# Editing a minibinder against a Kyrpidia XRE family regulator

The target was an XRE family transcriptional regulator from Kyrpidia, or possibly one domain of it.

Target sequence: MTGLTRLEILRRARGWTQTDVSRMIGVSGGLISHIERRVRSSYPKLRRALSELYGVPEESLFDDLGMARLIDAEALRRLAG

Its binding site brought together helices near the two ends of the chain. Facing them was a 65-residue minibinder with three helices.

Starting design: MSEEDIITAKDLLLMLKFLEKNPKFSAEFIEAIKEELRKGGFDPDDKNLKEKARKLYKELEKKNQ

Computed backbone of the complex, before any changes:
């Protein structure tokens, strides 16, 4: 199952590439892609850096397992309803 | 009304922003946005959706104060 992560929409809203983000926070170029695509879980220092970069709480970006949160269709439906 | 509702309303506003005429985004990404909106019960072709979403966000923000 594929979906859109909140990380991807926040990044694209700012006009940034994944490479831009990796440079800003000092990580390898492939890591941002892997995290945004939910190929691997995040680690504490990365979560802090992305939270600070986007100006939002870590919990809004990552679930309890450290995986990037997807846009939640169920939550959207409640909002519409 | 919860903080999750406010976060979800922000997600909605961002997704609608991507649907504006903007050649920077691939057709594949735009279709993914539309698919998420449809799953959420929103019509991506509704001309008034952006304004409705902004009003909803403001109301949720006001109630959360």
């Amino acid at each position: 199952m594929t979906g859109l992560t909140r990380l991807e929409i926040l990044r694209r809203a700012r006009g940034w590439t994944q490479t831009d983000v990796s440079r800003m926070i000092g990580v390898s170029g492939g890591l941002i892609s892997h995290i945004e695509r939910r190929v691997r879980s995040s680690y504490p220092k990365l979560r802090r850096a992305l939270s600070e970069l986007y100006g939002v709480p870590e919990e809004s970006l990552f679930d309890d397992l450290g995986m990037a949160r997807l846009i939640d269709a169920e939550a959207l439906r409640r909002l519409a309803g | 009304m919860s903080e999750e509702d406010i976060i979800t309303a922000k997600d909605l506003l961002l997704m609608l922003k991507f649907l504006e005429k903007n050649p920077k985004f691939s057709a594949e990404f735009i279709e993914a946005i539309k698919e998420e909106l449809r799953k959420g019960g929103f019509d991506p072709d509704d001309k008034n959706l952006k304004e409705k979403a902004r009003k909803l966000y403001k109301e949720l923000e006001k109630k959360n104060q």

The binder's first helix lay against target R6, I9, A13, I71, L76 and L79. Its second reached target L4, E8, R12 and R77, and its third touched target L79.

All structures and binding effects here were computed, with no experimental measurements. In each trial, a script edited the parent sequence, meaning the best design so far.

## Trial 1: A9L+D11E+K39E+F42W

A9L+D11E+K39E+F42W gave a large predicted loss. In the parent sequence, D11 formed a salt bridge with target R6, and F42 rested on target L76 and A80. Larger side chains may have crowded these spots, but the variant could not be placed reliably.

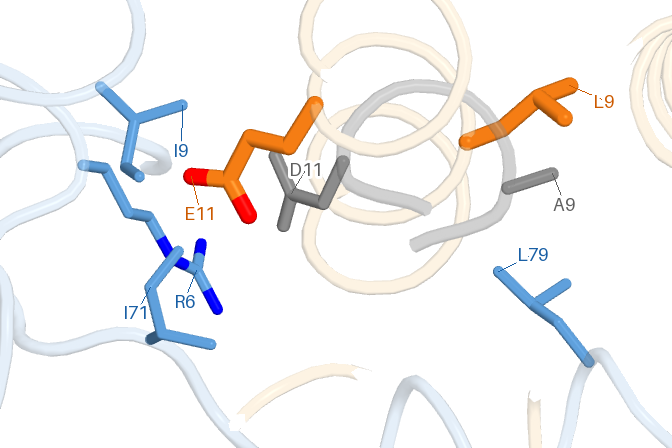
D11E and A9L near target R6, I9, I71 and L79, with old side chains gray, new ones orange and target residues blue. Here and below, any dashes link polar atoms that lie close in one sampled model; only those that persist from model to model count as bonds in the text.

## Trial 2: L14F+F29E+K39W+G40W

The predicted effect of L14F+F29E+K39W+G40W was strongly negative, and no dependable complex emerged. F29E replaced a ring lying against target E8 with a potentially repulsive negative charge. G40W added bulk where the binder's backbone had hydrogen-bonded to that of target R77.

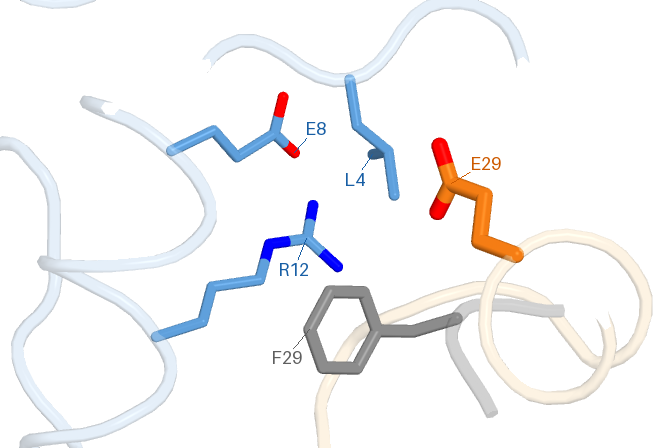
F29E beside target L4, E8 and R12.

## Trial 3: D5E+F18V+E36I

D5E+F18V+E36I outperformed the start in silico and became the parent sequence. In the binder's first helix, the longer E5 reached target L79, while V18 kept contact with target R12 and A13. In its second, I36 offered target L4 a nonpolar partner, plausibly a better match than glutamate. Binder I33 also shifted from target L4 to I9.

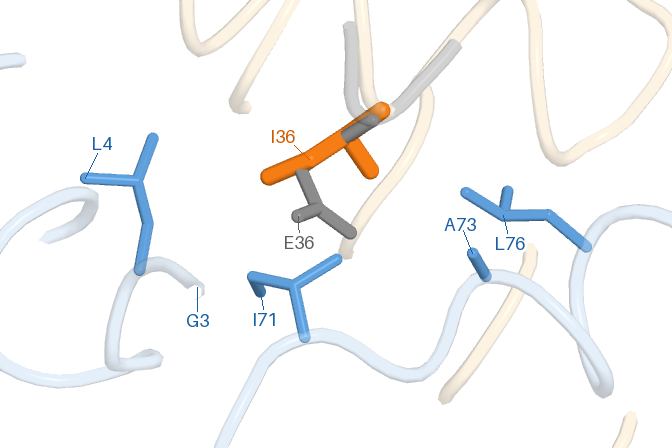
E36I among target G3, L4, I71, A73 and L76.

## Trial 4: E5K+A32E+F42V

Predicted affinity was much lower with E5K+A32E+F42V. Binder K5 still lay against target L79, and binder E32 found no lasting partner. The likelier problem was the loop edit F42V, which gave up target L76 and only grazed A80.

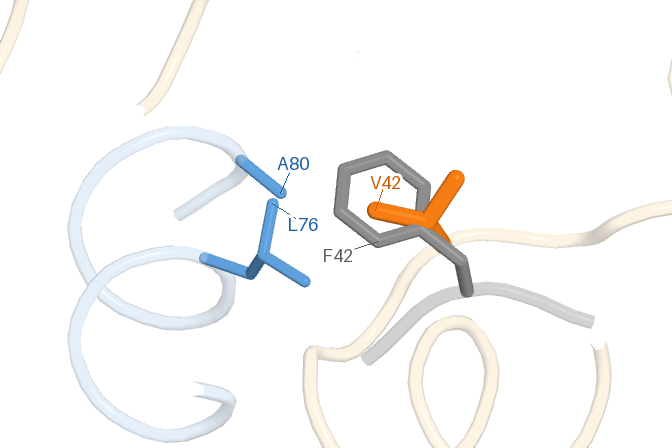
F42V beside target L76 and A80.

## Trial 5: L12A+F29R+L60M

L12A+F29R+L60M was computed to be unfavorable. Binder R29 gained a salt bridge to target E8 and a hydrogen bond to the target's G3 backbone, but sat near the positive target R12. Repulsion there, or the smaller surface that binder A12 offered target L76, may have outweighed the new bonds.

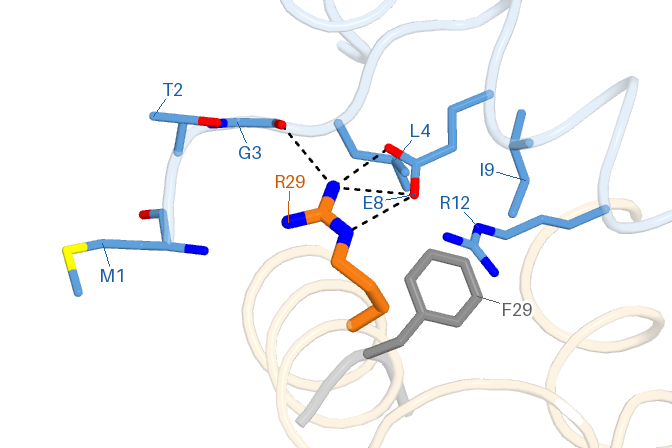
F29R with target G3, L4, E8 and R12.

## Trial 6: A9F+F29M+G40M

A9F+F29M+G40M underperformed badly in silico, with an uncertain binding geometry. The second helix lost both the ring covering target L4, E8 and R12 and the glycine beside target R77. Either could have mattered, as could the added bulk at binder position 9.

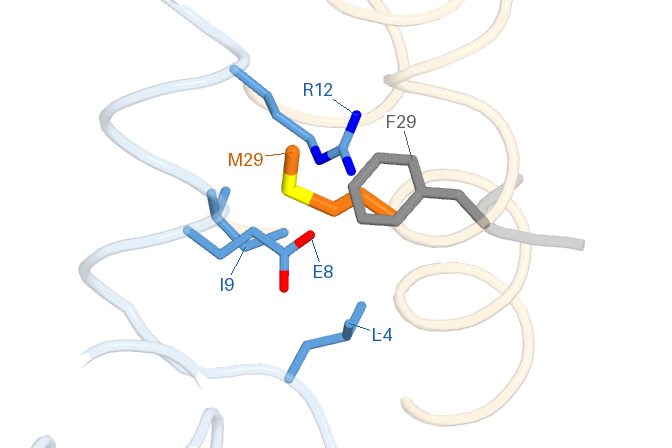
F29M overlaid on the parent pose, near target L4, E8, I9 and R12.

## Trial 7: A32V+I33T+K39E+F42Y

A32V+I33T+K39E+F42Y left predicted affinity about level and was not kept. Binder Y42 preserved the ring's contacts with target L76 and A80 and hydrogen-bonded to their backbones, while I33T lost contact with target I9. K39E retained the bond to target R77, presumably because it used the binder's backbone.

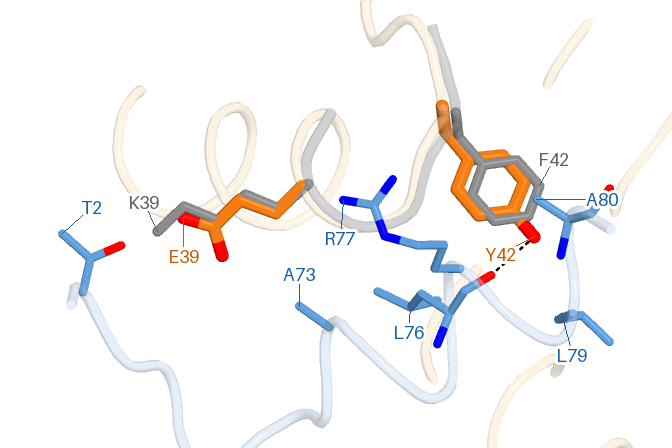
F42Y and K39E near target L76, R77 and A80.

## Trial 8: T8Y+D11W+M15W+F29Y

T8Y+D11W+M15W+F29Y brought a steep predicted loss. Binder T8, D11 and M15 had lined one face of the first helix, against a surface including target I71 and L76. Large rings probably overfilled that space, though no trustworthy pose was available to show it.

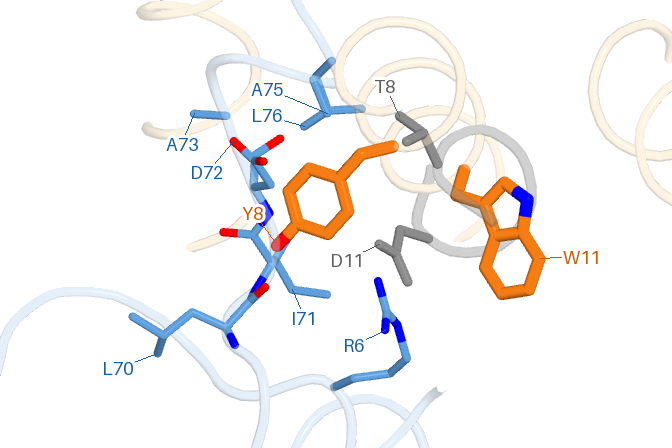
T8Y and D11W overlaid on the parent pose, near target R6, I71, A75 and L76.

## Trial 9: E5A+L12N+F25V+G40M

E5A+L12N+F25V+G40M was computed to be highly unfavorable, and its placement was unresolved. L12N put a polar amide where leucine had met target L76, and G40M again replaced the glycine beside target R77. The other edits shortened side chains that had reached target L79 and R12.

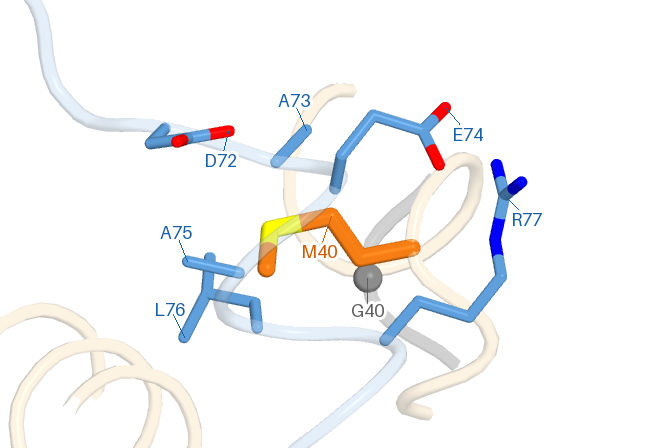
G40M overlaid on the parent pose, beside target A73, L76 and R77.

## Trial 10: E5D+T8V+G40N

With E5D+T8V+G40N, predicted affinity fell sharply. Binder D5 gained a salt bridge to target R78, and T8V kept its contacts. However, binder positions 39 and 40 both lost their backbone hydrogen bonds to target R77, suggesting that glycine, having no side chain, had allowed a close approach.

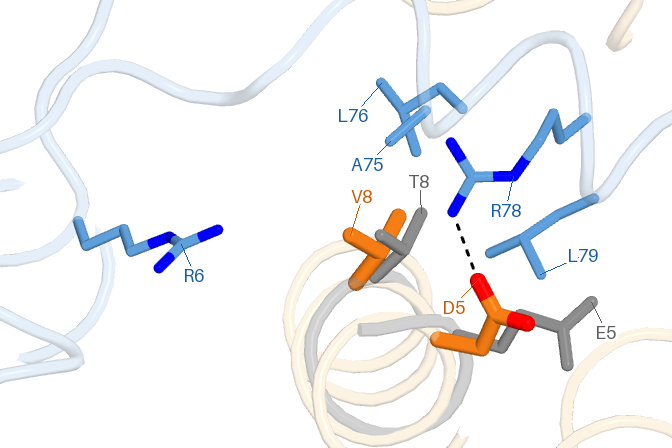
T8V and E5D with target A75, L76, R78 and L79.

## Trial 11: V18N+K21L+F42V+L56W

V18N+K21L+F42V+L56W had a strongly negative predicted effect. V18N traded packing against target R12 and A13 for a hydrogen bond to the target's I9 backbone, and K21L lost a bond to target A13. Binder W56 reached target A80 as binder V42 left it, apparently without making up for the losses.

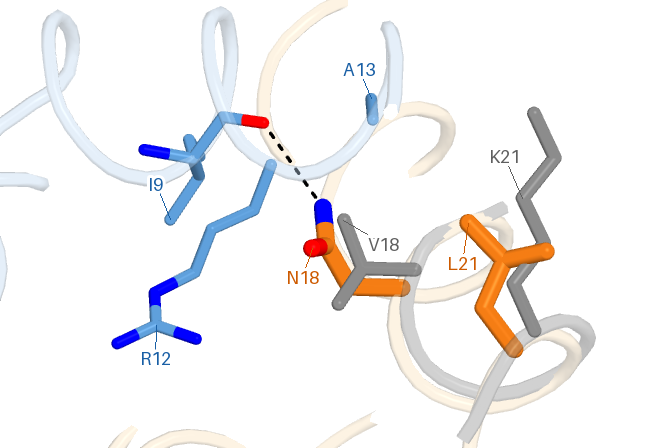
V18N and K21L beside target I9, R12 and A13.

## Trial 12: I7E+F25Q+A32E+I33V

I7E+F25Q+A32E+I33V produced a predicted gain and was carried forward. Binder E7, in the first helix, formed a salt bridge with target R6, which isoleucine had only brushed. Binder Q25, in a loop, stayed against target R12 and added a hydrogen bond to it. Polar partners for these arginines plausibly helped, although neither edit was tested alone.

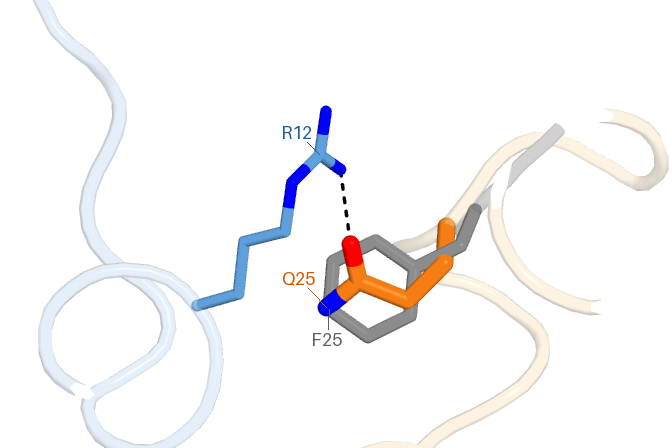
F25Q beside target R12.

## Trial 13: L14P+V33A+F42W+L56Y

L14P+V33A+F42W+L56Y underperformed the new parent sequence by a wide margin in silico. Binder W42 and Y56 added hydrogen bonds to the target backbone, but binder P14 and V18 lost target I9, and binder M15 lost target L76. Proline, which lacks a backbone amide hydrogen, may have distorted the first helix.

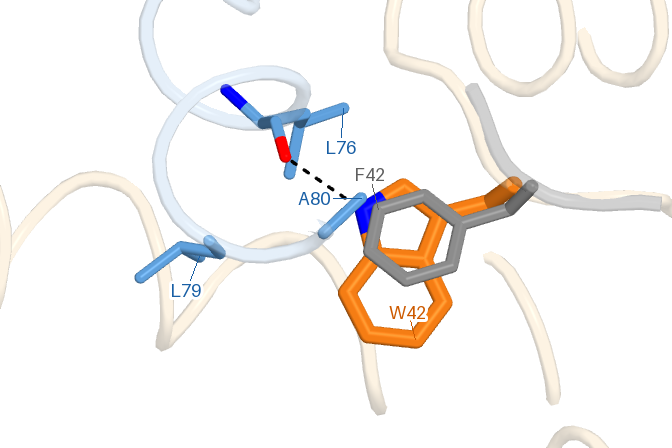
F42W against target L76, L79 and A80.

## Trial 14: E5F+L12V+L14F+F29T

For E5F+L12V+L14F+F29T, the predicted loss was large. L12V and F29T shrank side chains that had covered target L76 and L4, respectively, and introduced beta-branched residues, which tend to suit helices less well. Without a credible pose, the cause remained open.

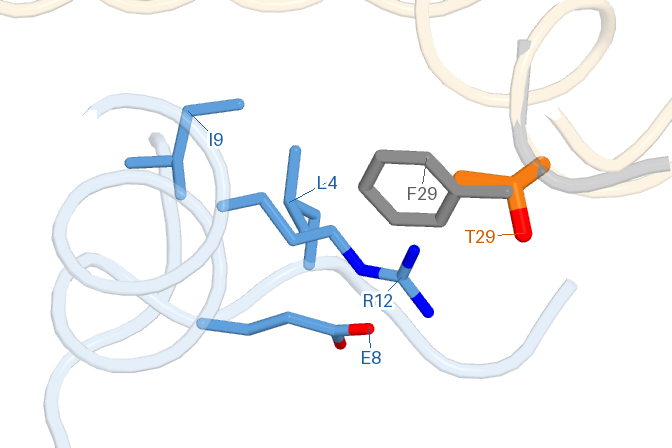
F29T overlaid on the parent pose, near target L4, E8, I9 and R12.

## Trial 15: M1S+E3K+K17E+L56I

M1S+E3K+K17E+L56I was computed to be favorable and became the parent sequence. In the third helix, L56I preserved contact with target L79. Binder K3 only skimmed target E59, K17E loosened contact with target A13, and binder E4 lost a salt bridge to target R78. These contacts did not explain the gain.

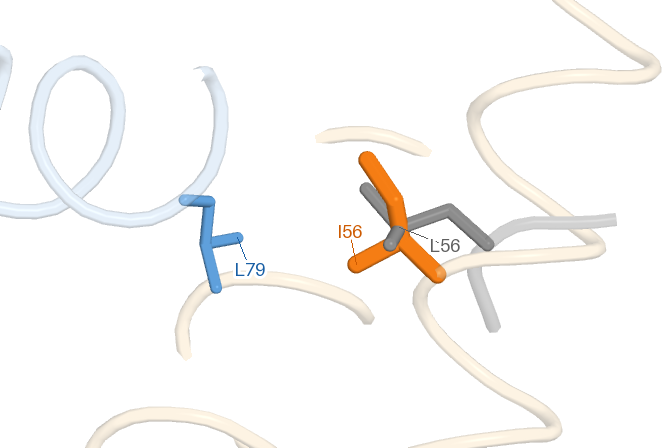
L56I beside target L79.

## Trial 16: D11P+L12F+V33I+G41S

D11P+L12F+V33I+G41S lowered predicted affinity greatly and yielded no reliable complex. D11P removed a charge paired with target R6 and put proline inside the first helix. Next door, L12F may have been too bulky against target L76.

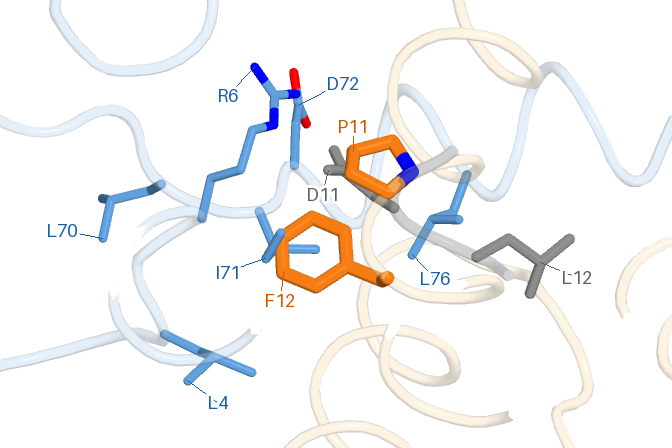
D11P and L12F overlaid on the parent pose, near target R6, I71 and L76.

## Trial 17: D11A+N22F+E32N+K39E

The predicted effect of D11A+N22F+E32N+K39E was roughly neutral, so the parent sequence stayed. Binder positions 7 and 11 both lost their salt bridges to target R6. New contacts may have compensated: binder F22 settled against target R12, A13 and G15, and binder N32 bonded to the backbone of target T2.

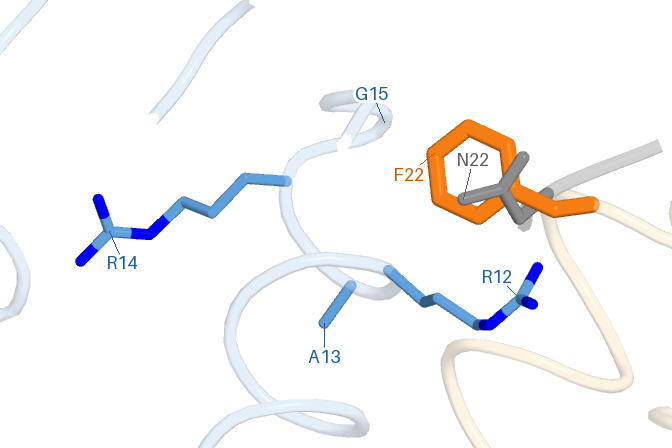
N22F with target R12, A13, R14 and G15.

## Trial 18: E7D+T8S+L12I+F42I

E7D+T8S+L12I+F42I underperformed in silico. Binder D7 kept the bonds to target R6 and S60. However, T8S left only glancing contact with target A75, L76 and L79, and F42I lost target L79 and A80. Thinner coverage of this nonpolar patch was a likely cost.

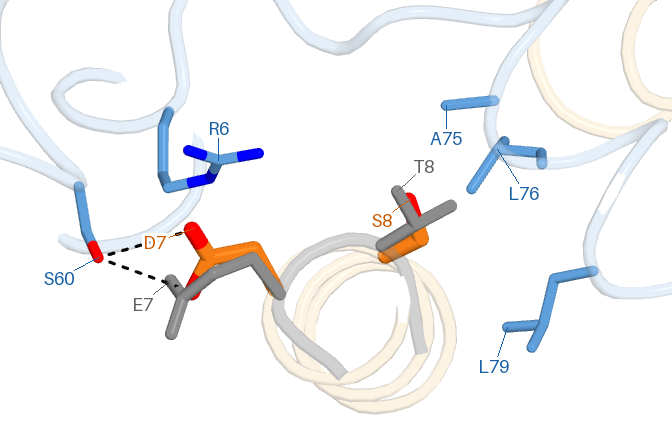
T8S and E7D near target R6, S60, A75, L76 and L79.

## Trial 19: E7L+T8Y+M15W+F29R

Predicted affinity was far lower for E7L+T8Y+M15W+F29R, whose position on the target was uncertain. E7L removed the partner of target R6 and S60, while T8Y and M15W again risked crowding target L76. F29R may also have repelled target R12.

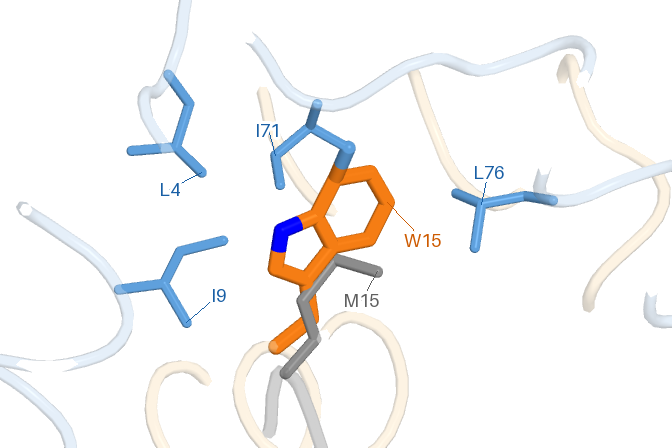
M15W among target L4, I9, I71 and L76.

## The resulting design

The best design came from trial 15 and carried the edits of trials 3, 12 and 15. Its predicted affinity was far higher than the start's, and its interface was modelled with confidence.

Final design: SSKEEIETAKDLLLMLEVLEKNPKQSAEFIEEVKEILRKGGFDPDDKNLKEKARKIYKELEKKNQ

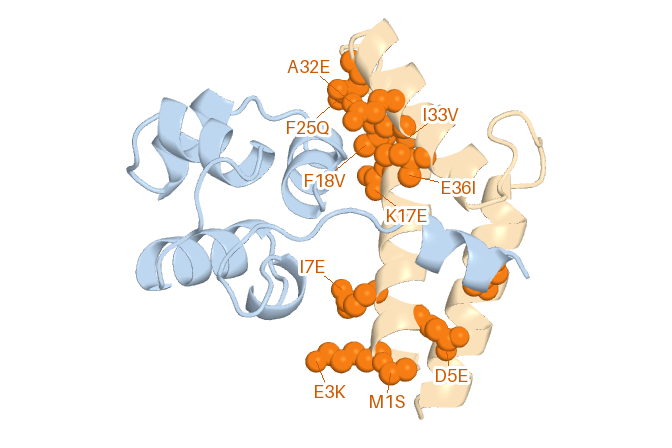
The whole final complex, with the target pale blue, the binder pale orange and side chains that differ from the start as orange spheres.

## What this target wants from a binder

Because edits always came in groups, preferences at single positions are inferences. The predictions favored a closely fitted, mostly nonpolar core. Binder T8, L12, M15, F42 and I56 covered the patch around target L76 and L79, while binder L14 and V18 met target I9 and binder I36 met target L4. Phenylalanine suited binder positions 29 and 42, with tyrosine apparently tolerated at 42.

Around that core, the predictions favored acidic side chains at binder positions 7 and 11 for target R6, and a hydrogen-bonding glutamine at 25 for target R12. They also favored glycine at binder position 40, where the backbone paired with target R77.

The changes to avoid, going by the predicted losses, were replacing binder G40 or F29, swapping binder F42 for a smaller aliphatic residue or tryptophan, and putting proline into the first helix. Large rings at binder positions 8, 11 and 15 also fared poorly, as did every variant that replaced binder L12. Extra hydrogen bonds or salt bridges did not ensure a predicted gain when packing or backbone pairing was lost.